# Editing a minibinder against a Bacteroidales helix-turn-helix protein

The target was a helix-turn-helix protein from Bacteroidales, or possibly one domain of it.

Target sequence: MENLKESAELAAGKLDPKAEVVVICKMLKARRKDMGLNQKQFAELLGVKPEYISRIEAGKVDLQLSTLIRLSRGLKLQLVISPVEGV

Starting binder sequence: SSEEEEAEELRQLMQAFYLLYVQFLSEKDKKKREKLKKLAEKYYKKAKKAAESLKKGYSEQVAILLPQVDMMFRGLEDDEEDDEEDDEEEEQQ

All structures and binding effects described here were computed, not measured.

Step 1. The Q23Y variant was predicted to be an improved binder. In the binder's first helix, Q23 had only grazed target A11, whereas tyrosine rested against target L15. The ring plausibly offered more nonpolar contact, although the binder also shifted and its Q61 lost a hydrogen bond to the backbone of target E85. This variant became the running best.

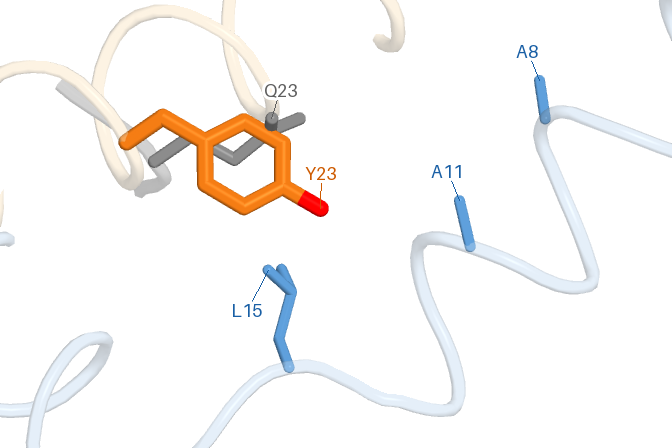
Q23Y, with the old side chain in gray, the new one in orange and target A8, A11 and L15 in blue. Only one of the repeated predictions is pictured each time, with dashes for its possible hydrogen bonds; some don't hold up in repeat predictions, and the text doesn't count them.

Step 2. Modelling Q61K suggested poorer binding to the target. Glutamine and lysine at this third-helix position both lay against target E85, and the added positive charge formed no salt bridge. The contacts did not explain the decline, and the edit was dropped.

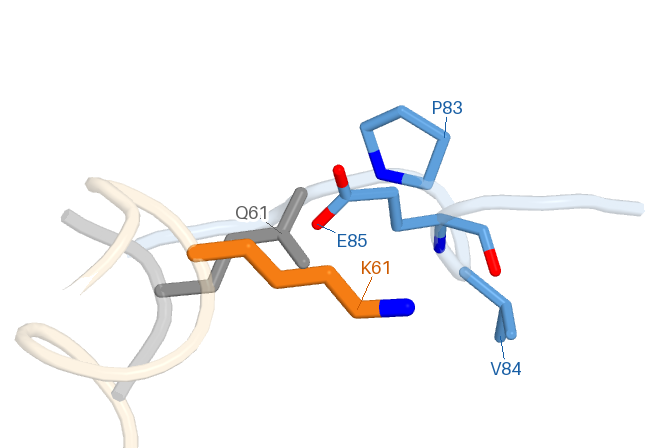
Q61K with target P83, V84 and E85.

Step 3. Placed together in the running best, L13R, A16I, L25Y and M71L seemed favorable to predicted binding. In the third helix, L71 kept methionine's contact with target M27 and added A30 and R31. In the first, I16 newly reached target K5, Y25 kept target K26 but left V22 and V23, and position 13 stayed out of steady contact. Broader packing at binder positions 16 and 71 may have helped, but no edit was isolated. All four were carried forward.

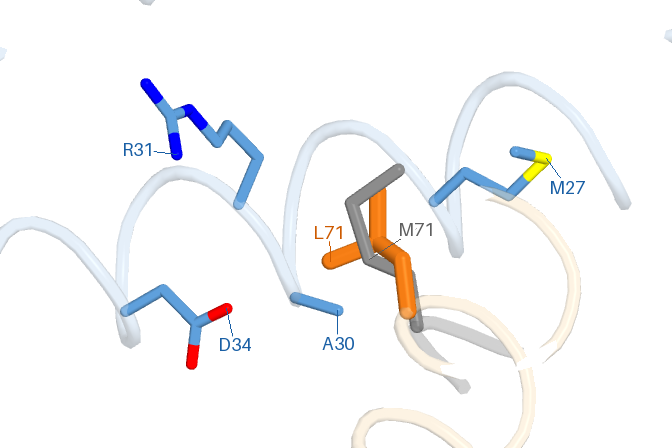
M71L with target M27, A30, R31 and D34.

Step 4. For Q15N, I16W and M72L, the computed verdict was a greatly impaired binder. Beforehand, Q15 had brushed target E9 and A12, I16 had met target K5, and M72 had met target M27. The variant could not be placed reliably on the target, so its contacts and the cause remained uncertain. The edits were discarded.

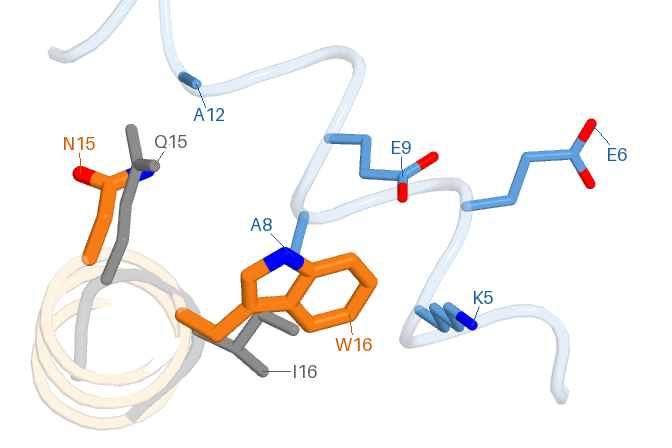
I16W and Q15N with target K5, E6, A8, E9 and A12.

Step 5. Modelling R11Q suggested essentially unchanged binding. The first-helix arginine had leaned on target E85, and glutamine hydrogen-bonded to it instead, so one polar contact may have stood in for another. Binder D86 lost its salt bridge to target K29. The running best kept R11.

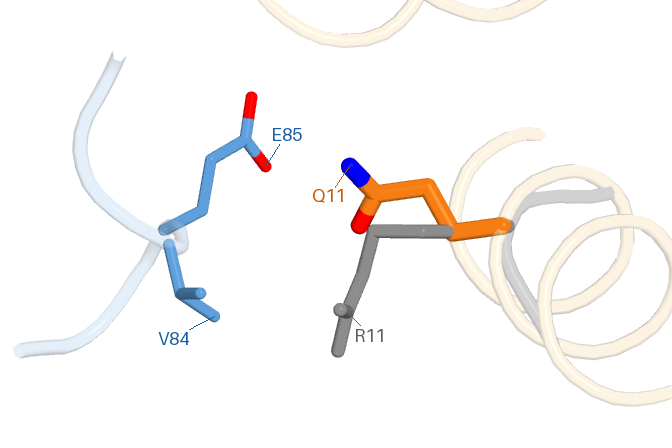
R11Q with target V84 and E85.

Step 6. L71A appeared strongly unfavorable to predicted binding. Leucine had spanned target M27, A30 and R31, while alanine scarcely reached A30. Since this edit came alone, it implied that this stretch of target helix needed a sizeable nonpolar partner. L71 stayed.

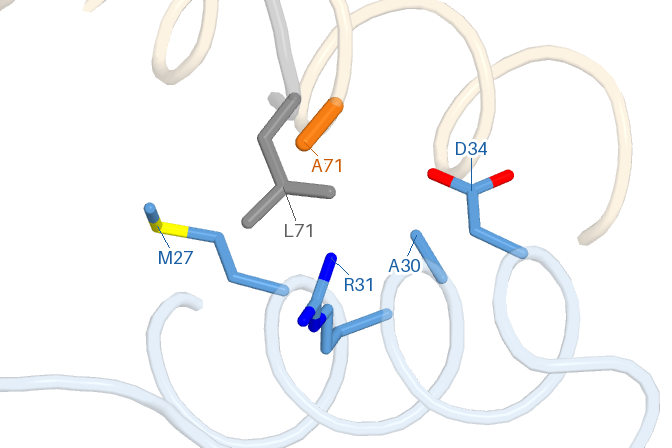
L71A with target M27, A30, R31 and D34.

Step 7. For R11K, Y23K and Y43N, the predicted verdict was an improved binder. K11 turned a simple contact with target E85 into a salt bridge. Y23 had by then only skimmed target A11 and L15, but K23 lay along both and hydrogen-bonded to the backbone of target A12, a role suited to its long stem and charged tip. In the second helix, N43 traded packing on target L4 for a hydrogen bond to target S7. The binder shifted, bringing its Q12 and R13 onto target L4. Credit could not be divided, and all three edits were kept.

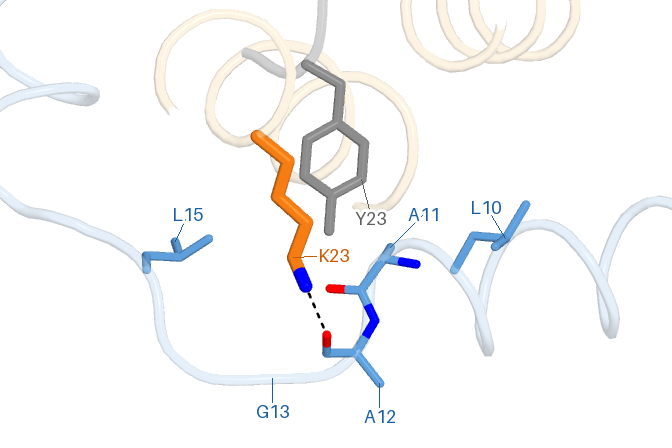
Y23K with target L10, A11, A12, G13 and L15.

Step 8. Modelling V22A, I64R and M72V suggested much poorer binding. First-helix V22 had nestled among target L15, A19, E20 and V23, of which alanine retained only L15. In the third helix, V72 touched target V23 as well as M27, and position 64 made no lasting contact either way. Lost packing may have contributed, but no single edit could be blamed. None was kept.

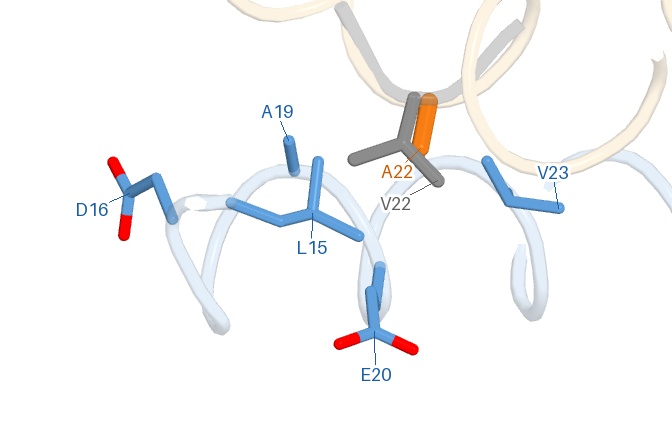
V22A with target L15, D16, A19, E20 and V23.

Step 9. In the running best, Q12L, K37F and L39F seemed unfavorable to predicted binding. Second-helix L39 had grazed target S7 and L10, whereas F39 pressed against both and against target E6. Position 12 still met target L4, and position 37 stayed off the interface. Binder K23 left target L15 and binder Y25 left target A19, possibly offsetting the new packing. The set was dropped.

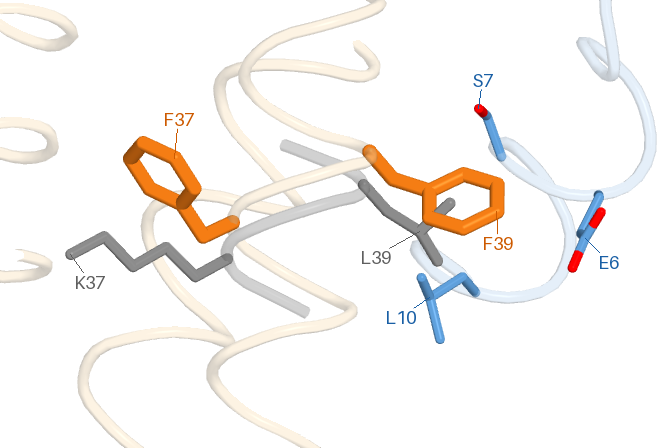
L39F and K37F with target E6, S7 and L10.

Step 10. The Y21F variant was predicted to be an impaired binder. Both rings at this first-helix position sat against target V23. Elsewhere, binder L20 gained target S7 and binder Y25 lost target A19. These changes gave no clear explanation, and the edit was set aside.

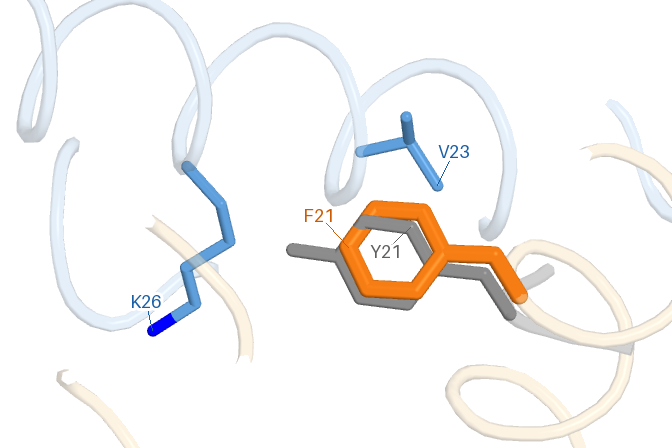
Y21F with target V23 and K26.

Step 11. Modelling K23M, L39A and Q61Y suggested far poorer binding. M23 retained target A11 but lost target L15 and the hydrogen bond to the A12 backbone, which a methionine side chain cannot donate. A39 kept only a faint touch on target L10, while Y61 went from brushing target E85 to covering V84 and E85. The losses at position 23 were a plausible but unisolated cause. The running best stood.

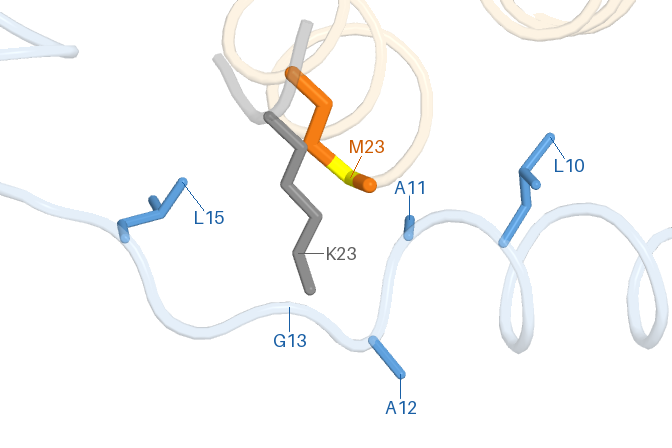
K23M with target L10, A11, A12, G13 and L15.

Step 12. Together, R13S, D79E and D83S appeared unfavorable to predicted binding. S13 gave up arginine's contact with target L4. In the third helix, E79 preserved the salt bridge to target K26 without the accompanying packing, and S83 lost a marginal contact with target A58. These losses may have added up, and the edits were not retained.

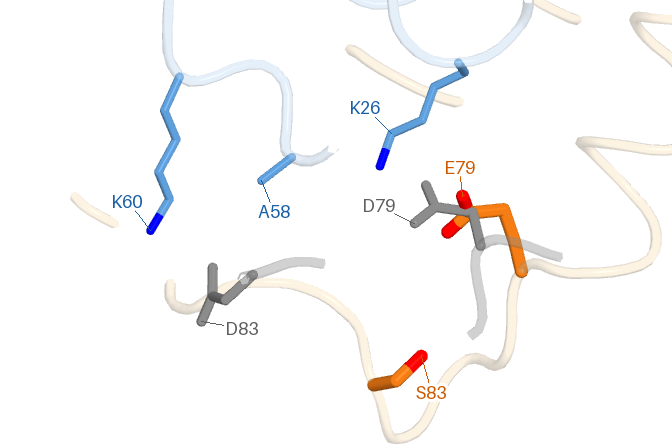
D79E and D83S with target K26, A58 and K60.

Step 13. For Q12H, Y25M and K42V, the computed verdict was an impaired binder. Y25 had stretched across target A19, V22, V23 and K26, but methionine reached only the first two. H12 lost target L4, and position 42 remained out of contact. Reduced coverage of the target helix was one possible reason. All three edits were dropped.

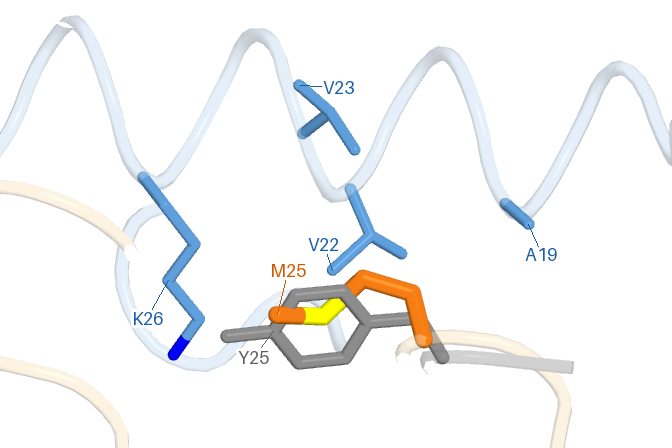
Y25M with target A19, V22, V23 and K26.

Step 14. Modelling I16M, Y25Q and L39I suggested poorer binding. M16 held target S7 and A8 but lost L4, while I39 packed more fully than leucine, against target E6, S7 and L10. Like methionine before it, Q25 missed target K26, hinting that tyrosine's reach mattered, though neither replacement came alone. The running best was unchanged.

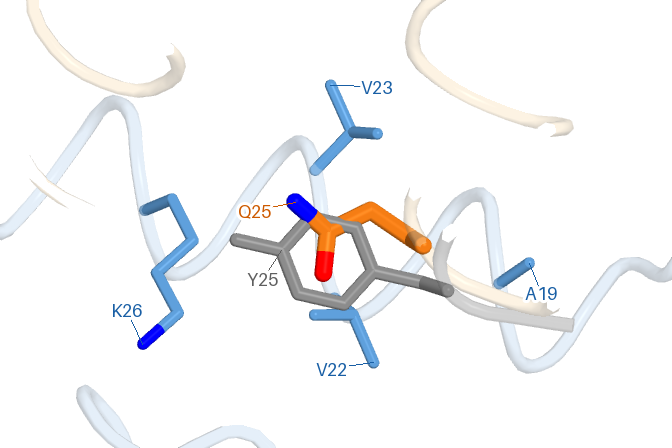
Y25Q with target A19, V22, V23 and K26.

Step 15. Placed in the running best, Y21A, L39F and I64R seemed favorable to predicted binding. F39 replaced leucine's glancing contacts with packing on target E6, S7 and L10, and binder L36 joined it on L10. A21 largely withdrew from target V23, and position 64 still had no steady partner. L39F and I64R had each appeared in a losing set, so their effects probably depended on, or were masked by, their companions. All three edits were carried forward.

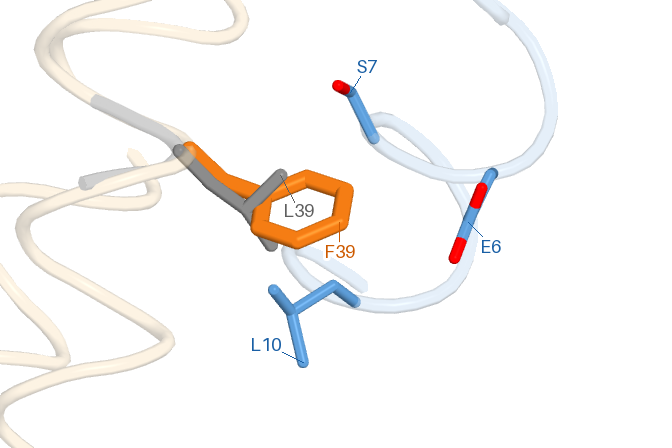
L39F with target E6, S7 and L10.

Step 16. For Q12L, L19A and V22A, the predicted verdict was a roughly equivalent binder. L12 sat more firmly on target L4, binder A19 kept leucine's contacts with target A11 and L15, and A22 again retained only target L15. Binder Y18 gained target L15 and V23, perhaps compensating. This cautioned against blaming step 8 on V22A alone. The edits were not adopted.

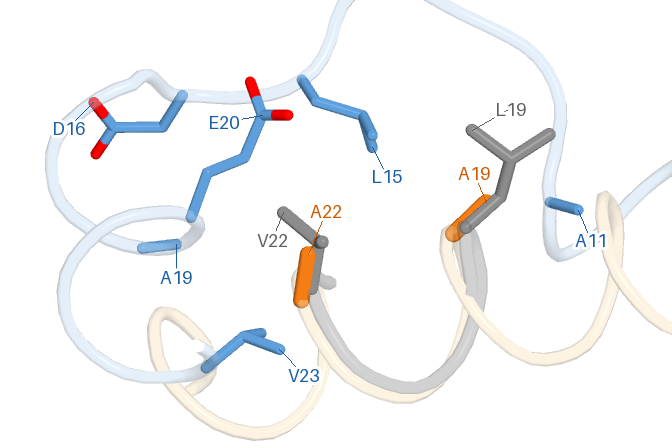
V22A and L19A with target A11, L15, D16, A19, E20 and V23.

The overall best came from step 15 and was predicted to bind far better than the start, with a confidently modelled interface. It carried R11K, L13R, A16I, Y21A, Q23K, L25Y, L39F, Y43N, I64R and M71L.

Final binder sequence: SSEEEEAEELKQRMQIFYLLAVKFYSEKDKKKREKLKKFAEKNYKKAKKAAESLKKGYSEQVARLLPQVDLMFRGLEDDEEDDEEDDEEEEQQ

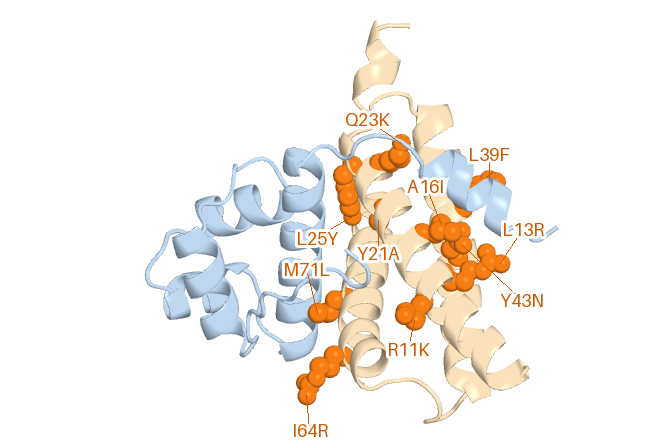
The final complex, with the target in pale blue, the binder in pale orange and side chains that differ from the start as orange spheres.

The predictions favored nonpolar coverage of the target's helices, edged by polar contacts. The clearest case was a leucine-sized side chain at binder position 71, against target M27, A30 and R31. Grouped edits gave softer support to isoleucine at 16 on target L4, S7 and A8, lysine at 23 bonding to the target A12 backbone, and tyrosine at 25 reaching target K26. Binder F39 and N43 supplied a ring and a hydrogen bond around target S7, while nonpolar binder L19, V22 and M72 covered the surface from target A11 to M27.

At the edges, the favored design paired its basic K11, R13 and R74 with target E85, E2 and D34, and its acidic D78, D79 and D82 with target K33, K26 and K29. The predictions argued most directly against shrinking L71 to alanine, and also against Q61K and Y21F. They disfavored every set that replaced binder I16, K23, Y25 or M72, even when contacts were gained elsewhere.